Designing a minibinder for a Micromonospora endonuclease domain-containing protein

The binder covers a mostly helical surface near the N-terminus of its target, an endonuclease domain-containing protein from Micromonospora. Methionines, leucines and isoleucines make much of this surface oily, and arginines line its edges.

Target sequence: MWLDPIRAVTIVDTMLGQGLIDHDTLAEMAARNADRFGARRARWVFGLADGGAQSPPESQLRVRLVLGGLPRPAVQYPVRLPNRIVLHPDLAWPEYRVAVEYDGQWHADAEQLHRDRRRLNLLVGAGWLVLHVTSRRLHVEFPAVLREVRAALVARGWRR

Starting binder, 75 residues: MTREEFLEKMIKFFKERRKKDGFAFDKFSPGEVLLYFFLFIFENPEETDDFDEDELVKFFQEFVKEVKKEFRRER

Folding the sequences together gives this model.
């Protein structure tokens, strides 16, 4: 039985992010699996892995967007701004200046809200279109999320 | 199935399947351990569906620890 690609990439991302494995480990595993049935699909799945993902939902969001036909985003891309400010949106398409943020827990103390608002204003001021995706939207309303991100990319010049 | 039972089954799978595959057990190989971890998951879908991704990663850590113990014993 075939393991779900989203689940497989999420497990590998978590292992990479925790330092339990590295890219040499993945390369060794892929080499030992080269002649097994499904090796091409396994190589594609593990090729999507990115240890920069900060949580399983961020991995899931990335994989679902790619499976939905969008180009592969950069994970934690360094957006360099004036005055030595560097921001790292969860997912980014720098060519189009589109970013996607996963908001698993939106509320916090007032200090966190202030920092979040400032972060958004800095990205928008630098010409970025920023979309926020909640847990509900990722898990229950993903088709709408996909349409919105696609529309943002198309508006910024991406051609299917 | 309990967490303890799942881990025991995974370790048994590793020992038996490596012997059948003829793989030498003279060096610890992280890539090999990862391969058999995913082979176990692939071949036991009903058992693995009881656990989420974070739990499966934790099982991998425990699995690595047990494999290292077996390597030290079997020199």
């Amino acid at each position: 039985m075939w393991l779900d690609p989203i689940r497989a990439v999420t497990i590998v991302d978590t292992m990479l992010g925790q330092g339990l494995i590295d890219h040499d480990t993945l390369a060794e595993m892929a080499a030992r699996n080269a002649d097994r049935f499904g090796a091409r699909r396994a190589r594609w799945v593990f090729g999507l892995a990115d240890g920069g993902a900060q949580s399983p939902p961020e991995s899931q969001l990335r994989v679902r967007l790619v499976l939905g036909g969008l180009p592969r985003p950069a994970v934690q891309y360094p957006v360099r701004l004036p005055n030595r400010i560097v921001l790292h949106p969860d997912l980014a398409w720098p060519e189009y200046r589109v970013a996607v943020e996963y908001d698993g827990q939106w509320h916090a103390d007032a200090e966190q809200l202030h920092r979040d608002r400032r972060r958004l204003n800095l990205l928008v001021g630098a010409g970025w279109l920023v979309l926020h995706v909640t847990s509900r939207r990722l898990h229950v309303e993903f088709p709408a999320v996909l349409r919105e991100v696609r529309a943002a990319l198309v508006a910024r010049g991406w051609r299917r | 199935m309990t967490r303890e039972e799942f881990l025991e089954k995974m370790i048994k799978f590793f020992k038996e399947r490596r012997k059948k595959d003829g793989f030498a057990f003279d060096k610890f190989s992280p890539g090999e351990v990862l391969l058999y971890f995913f082979l176990f998951i692939f071949e036991n879908p009903e058992e693995t569906d009881d656990f989420d991704e974070d739990e499966l990663v934790k099982f991998f850590q425990e699995f690595v620890k047990e494999v290292k113990k077996e390597f030290r014993r079997e020199r």

All structures and outcomes here are computed, and none is confirmed by experiment. Each round edits the reference, the best design so far. Edits are always to the binder, and the target's residues are labelled as such.

Round 1. F37T, D49E and F51R replace a phenylalanine resting on target M15, an aspartate salt-bridged to target R7, and a loop residue whose backbone hydrogen-bonds to that arginine. Should they be adopted, the target is predicted to be held far more weakly. No reliable complex emerges. Losing an aromatic ring and putting positive charge near target R7 are both plausible causes.

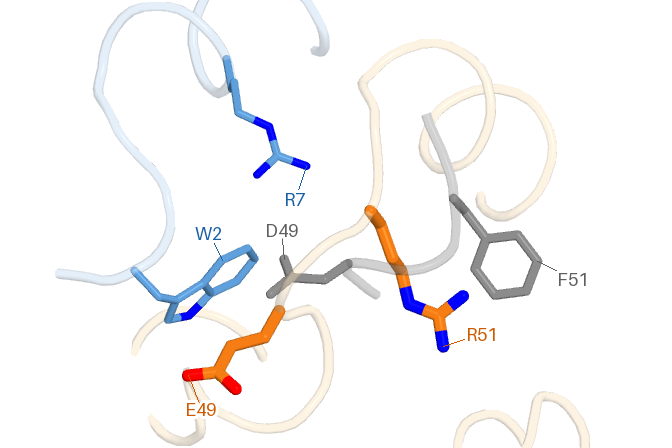
F51R and D49E near target W2 and R7, with old side chains gray, new ones orange and target residues blue. Throughout, dashed lines are the polar contacts of just the one model drawn; a bond that most other predictions lack is treated as absent in the text.

Round 2. L34A shortens a leucine lying across target M15, I21, T25 and M29, while F42L and Q61R change residues touching target W2 and L20, respectively. Here is the call: predicted binding is down. L42 adds a backbone hydrogen bond to target L3, and R61 bonds to target Q18. But A34 only grazes its patch, and hydrogen bonds to target E28 disappear, losses that may outweigh the gains.

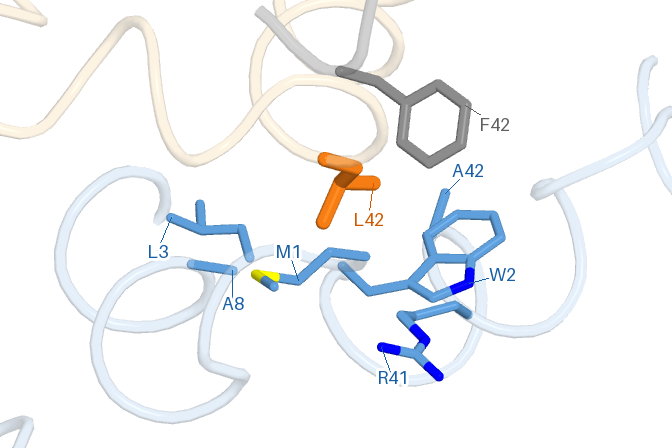
F42L with target M1, W2, L3 and A42.

Round 3. L35H, L39W and D49Q alter a leucine against target M29, R32 and N33, another just brushing target R36, and the aspartate paired with target R7. This variant is modelled to be about as good a binder as the reference, which stays. H35 hydrogen-bonds to target N33 and R36, W39 adds little, and Q49 gives up the salt bridge. Gains and losses may cancel.

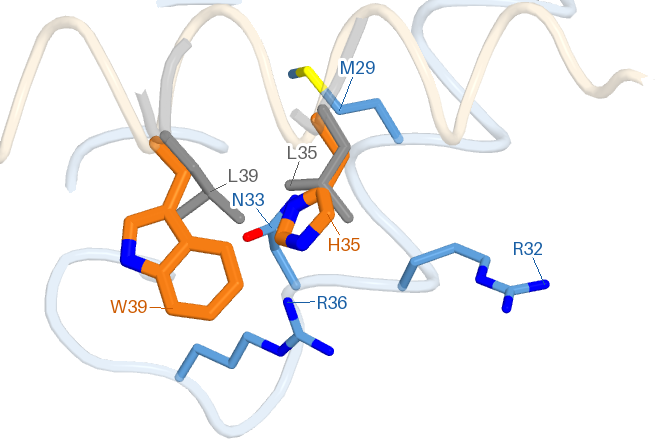
L35H and L39W with target M29, R32, N33 and R36.

Round 4. Q61L swaps a helix 4 glutamine that leans on target L20 for leucine. Relative to the reference, it weakens the predicted association. L61 meets the same partner, while contacts with target T25 and E28 lapse elsewhere. A greasier side chain seems to buy nothing here, though the local contacts do not explain the decline.

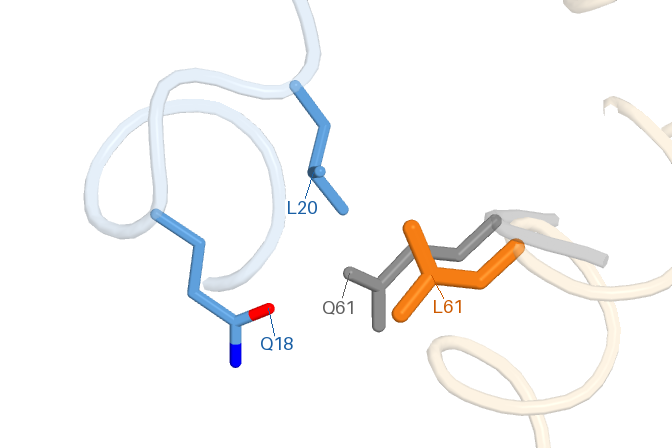
Q61L with target Q18 and L20.

Round 5. G31V, F37L and F38V change a glycine whose backbone bonds to target E28, the ring on target M15, and the ring set among target L3, I11, V12 and F46. With these edits, the target is expected to be held more weakly. The binder's placement becomes uncertain. Shrinking both rings probably leaves hydrophobic space unfilled, although valine could also crowd the glycine's site.

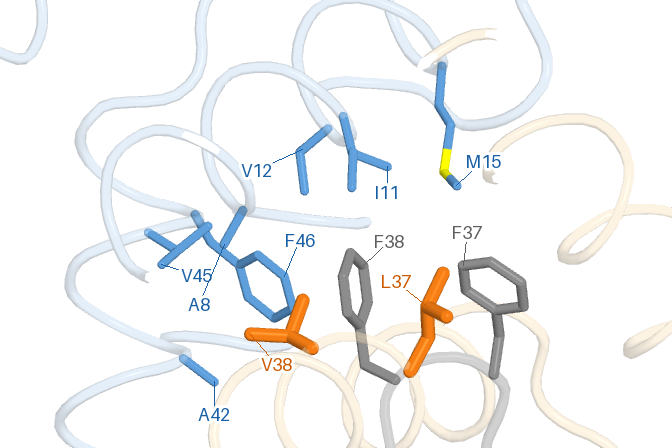
F38V and F37L with target I11, V12, M15 and F46.

Round 6. D49K reverses the charge of the helix 3 aspartate that pairs with target R7. The call is that predicted binding is up, and this becomes the reference. K49 scarcely reaches the arginine, E53 loses its own salt bridge to it, and F38 and I41 ease off target L3. These contacts do not explain the gain, but the salt bridges are evidently dispensable in the model.

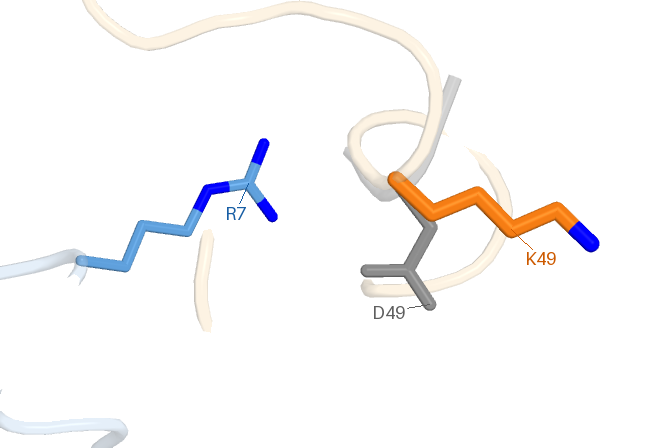
D49K beside target R7.

Round 7. P30I, F42L and E43Q replace a proline skimming target T25 and E28, the ring on target W2, and a glutamate with no regular partner. The variant is predicted to be a far worse binder than the reference. No dependable pose is found, so neither the cause nor the responsible edit can be identified.

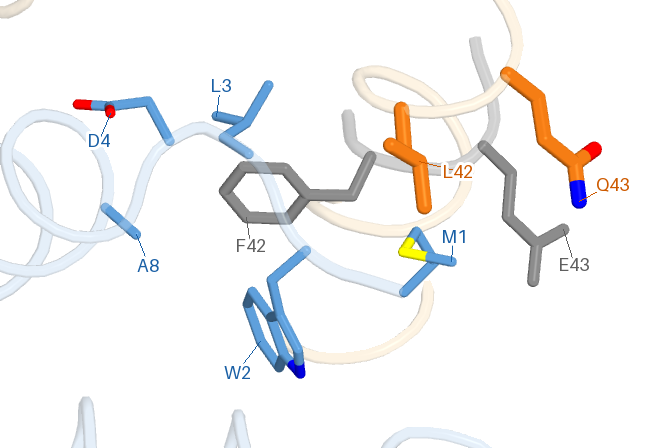
F42L and E43Q near target M1, W2 and L3.

Round 8. L35F enlarges the helix 2 leucine that meets target M29, R32 and N33. Relative to the reference, it weakens the computed association. F35 keeps target M29 and N33 and trades R32 for R36, while E53 regains its salt bridge to target R7. A rigid ring probably suits this partly polar edge less well than leucine does.

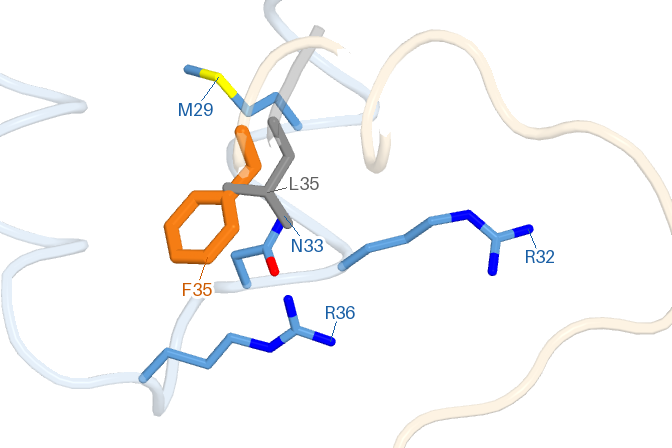
L35F with target M29, R32, N33 and R36.

Round 9. F42L, T48A and E53D change the ring on target W2, a threonine whose backbone bonds to target R7, and a glutamate lying along target R7, T10 and I11. Should they be adopted, the predicted hold on the target is far weaker. The complex is too uncertain to read. One possibility is that aspartate pulls the charge closer to the oily surface while offering less carbon to cover it.

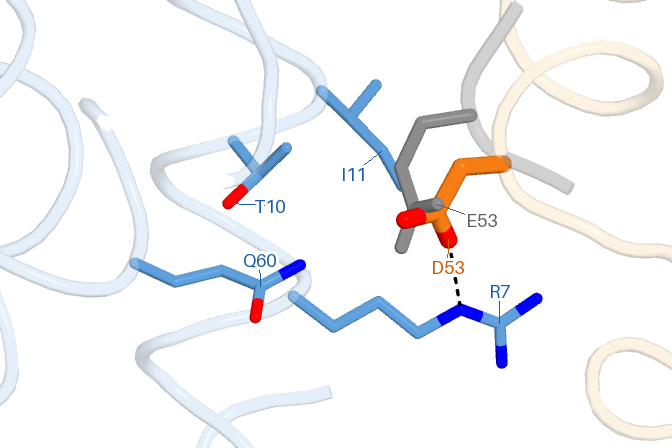
E53D with target R7, T10, I11 and Q60.

Round 10. D21A, K49M and V57L replace an aspartate now salt-bridged to target R36, the lysine at the fringe of target R7, and a valine against target I11, T14 and M15. Here the call is that predicted binding is sharply down. With no trustworthy pose, the lost ion pair and crowding by leucine are only suspects.

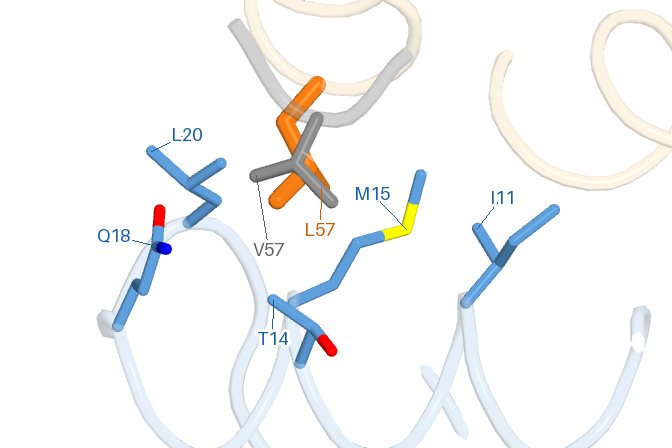
V57L with target I11, T14, M15, Q18 and L20.

Round 11. F37Q, F38A and V57I alter the ring on target M15, the ring on target I11, V12 and F46, and the valine on target I11, T14 and M15. The variant is modelled as a far worse binder than the reference. Its position on the target is unresolved. As in round 5, both rings go together, which suggests that the oily center needs their bulk.

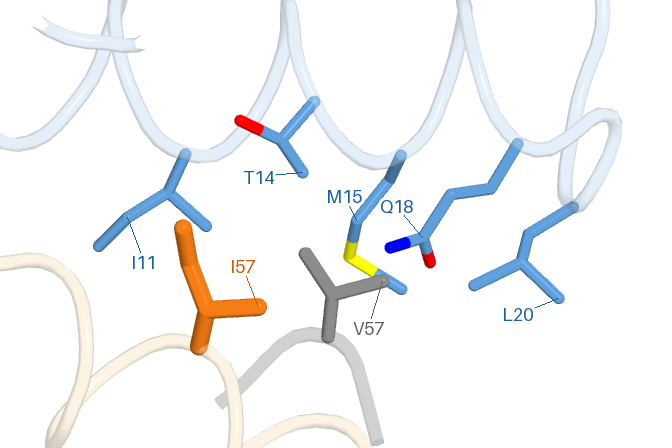
V57I with target I11, T14, M15, Q18 and L20.

Round 12. P30I and F42L again replace the proline near target T25 and E28 and the ring on target W2, now with D54Y at an aspartate that hardly reaches target T14 and P56. Together they strengthen the predicted association, and all three enter the reference. I30 settles on target I21 and T25 as L34 leaves them, L42 spans target M1, W2 and L3, and Y54 covers target T14 and P56. Wider hydrophobic coverage is the likely benefit. The contrast with round 7 points to adding D54Y, omitting E43Q, or both.

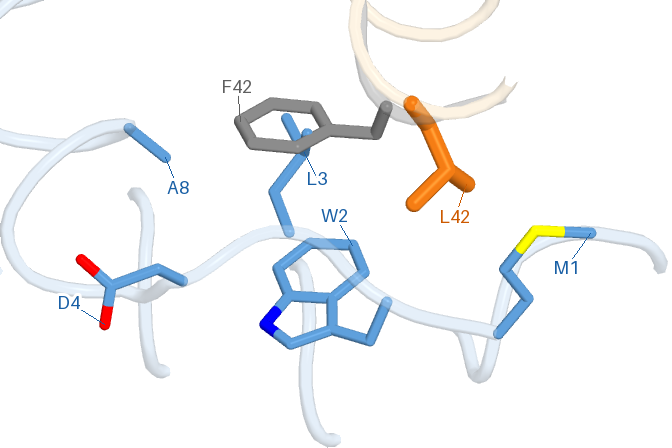
F42L with target M1, W2, L3, D4 and A8.

Round 13. Y36N, I41V and V57A shrink a tyrosine hydrogen-bonded to target R36, an isoleucine loosely near target L3, R7 and I11, and the valine on target T14 and M15. If they are adopted, the target is expected to be held more weakly. V41 does touch target L3, but N36 has no lasting contact and A57 makes only glancing ones. Either loss could account for the decline.

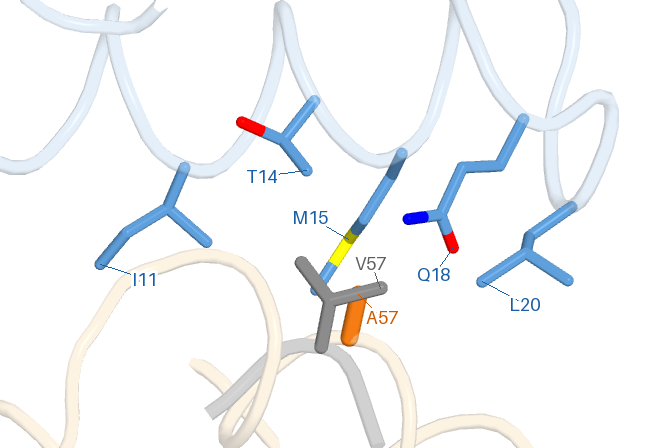
V57A with target I11, T14, M15, Q18 and L20.

Round 14. L35F, E43Q and E53A change the leucine on target M29 and N33, the unpartnered glutamate, and the glutamate on target T10, I11 and P56. The call: predicted binding is far down. F35 adds target R36, Q43 finds no partner, and A53 falls short of target P56. F38 also loses target F46, and L39 loses target F37. L35F is unfavorable alone in round 8, so it probably contributes.

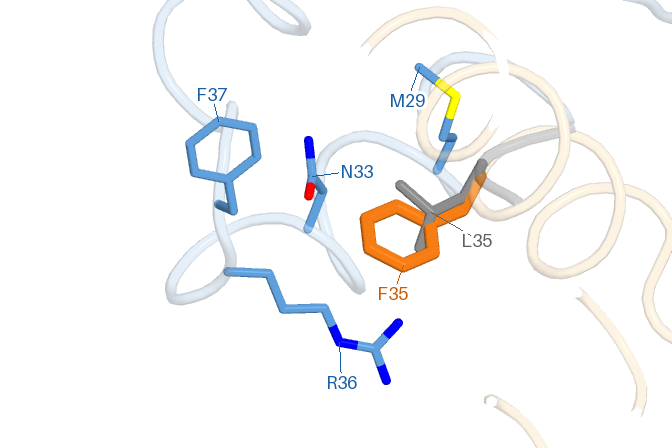
L35F with target M29, N33, R36 and F37.

Round 15. R17E reverses a helix 1 charge that has no consistent target contact in the reference. The variant is predicted to be a worse binder. E17 finds no partner either, while F23 loses target R36 and S29 loses target E28. Direct contacts offer no explanation, and the effect may run through the binder's own fold.

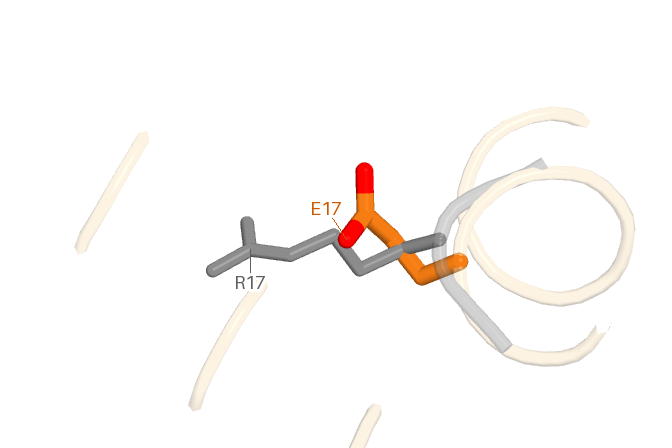
R17E, with no target residue close enough to draw.

Round 16. L35K, K49R and E53V replace the leucine on target M29 and N33, the lysine barely reaching target R7, and the glutamate on target T10, I11 and P56. Relative to the reference, they strengthen the modelled association, and all three carry forward. K35 keeps its partners, adds target F37 and hydrogen-bonds to target N33, despite the nearby positive charge of target R36. V53 adds target T14, and R49 makes no stable contact. Lysine's flexible carbon chain and polar tip may suit this mixed edge, and valine the patch around target I11, but the credit cannot be divided.

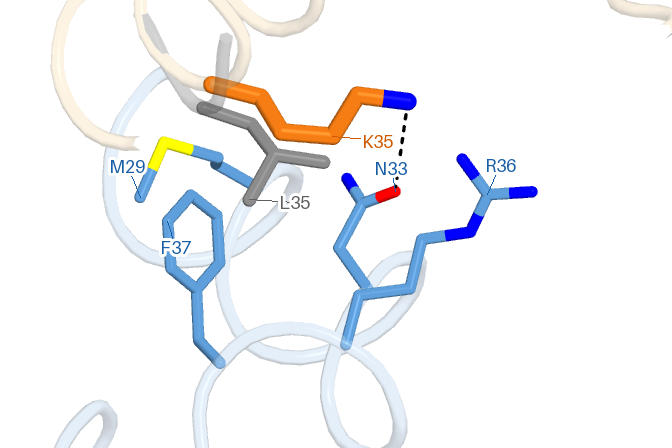
L35K with target M29, N33, R36 and F37.

Round 17. E43Q, V53A and V57A change the unpartnered glutamate, the valine on target T10, I11, T14 and P56, and the valine on target T14 and M15. Should they be adopted, a weaker hold is predicted. Q43 stays unengaged, A53 keeps only target T10 and I11, A57 barely reaches the surface, and K35 loses its hydrogen bond. Alanines are probably too small to seat helix 4.

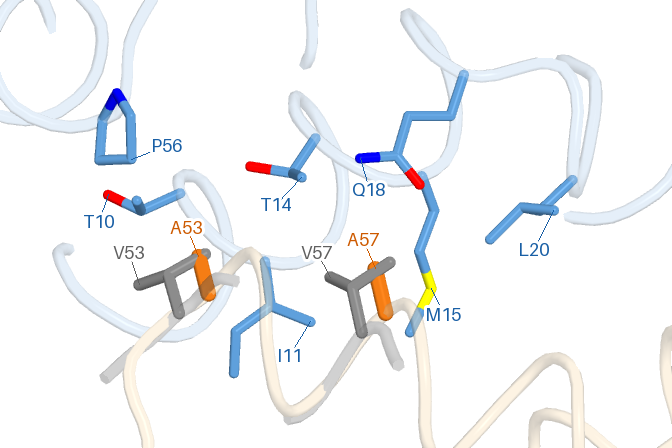
V53A and V57A with target T10, I11, T14, M15 and P56.

Round 18. K35F, E43Q and V57A replace the lysine on target M29, N33 and F37, the same glutamate, and the valine on target T14 and M15. Here is the call: predicted binding is steeply down. F35 touches target M29 and R36 but loses N33 and F37, Q43 meets target W2, and A57 again sits loosely. E32 takes over the salt bridge to target R36 from D21. The lost hydrogen bond and thinner packing are likely contributors.

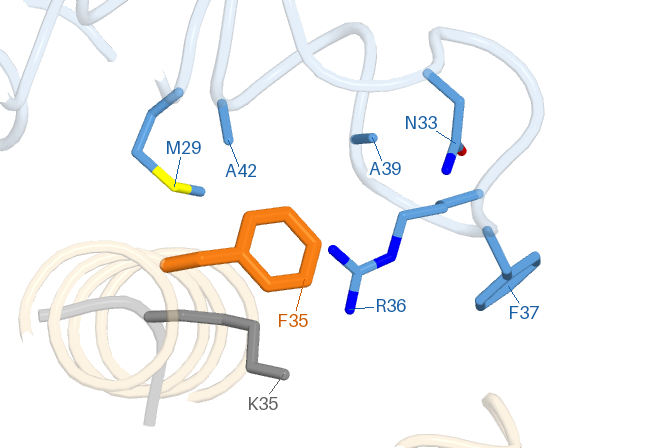
K35F with target M29, N33, R36 and F37.

The best design overall comes from round 16 and carries P30I, L35K, F42L, D49R, E53V and D54Y. It is predicted to bind far better than the start, with a confidently modelled interface.

Final binder: MTREEFLEKMIKFFKERRKKDGFAFDKFSIGEVLKYFFLFILENPEETRDFDVYELVKFFQEFVKEVKKEFRRER

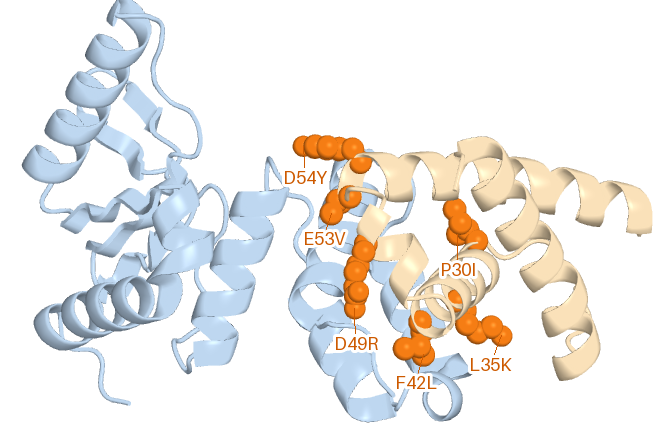
The final complex, with the target pale blue, the binder pale orange and side chains that differ from the start as orange spheres.

The predictions favor a broad hydrophobic face built from binder helices 2 and 4. At its center, L34, F37 and F60 gather around target M15, and F38 meets target L3, I11 and V12. Aliphatic I30 covers target I21 and T25, while L42 covers target M1 and W2. Valines at 53 and 57 and the aromatic Y54 surround target T14.

At the edges, the favored design uses polar groups: flexible K35 bonds to target N33, D21 pairs with target R36, and the backbone at 48 and 51 holds target R7. Position 49 does better with a basic residue than with the original aspartate.

The single edits to avoid are L35F, Q61L and R17E. The predictions also disfavor shrinking L34, F37 or F38, putting alanine at 53, resizing V57 and making E43Q, though these appear only alongside other edits and their individual costs remain uncertain.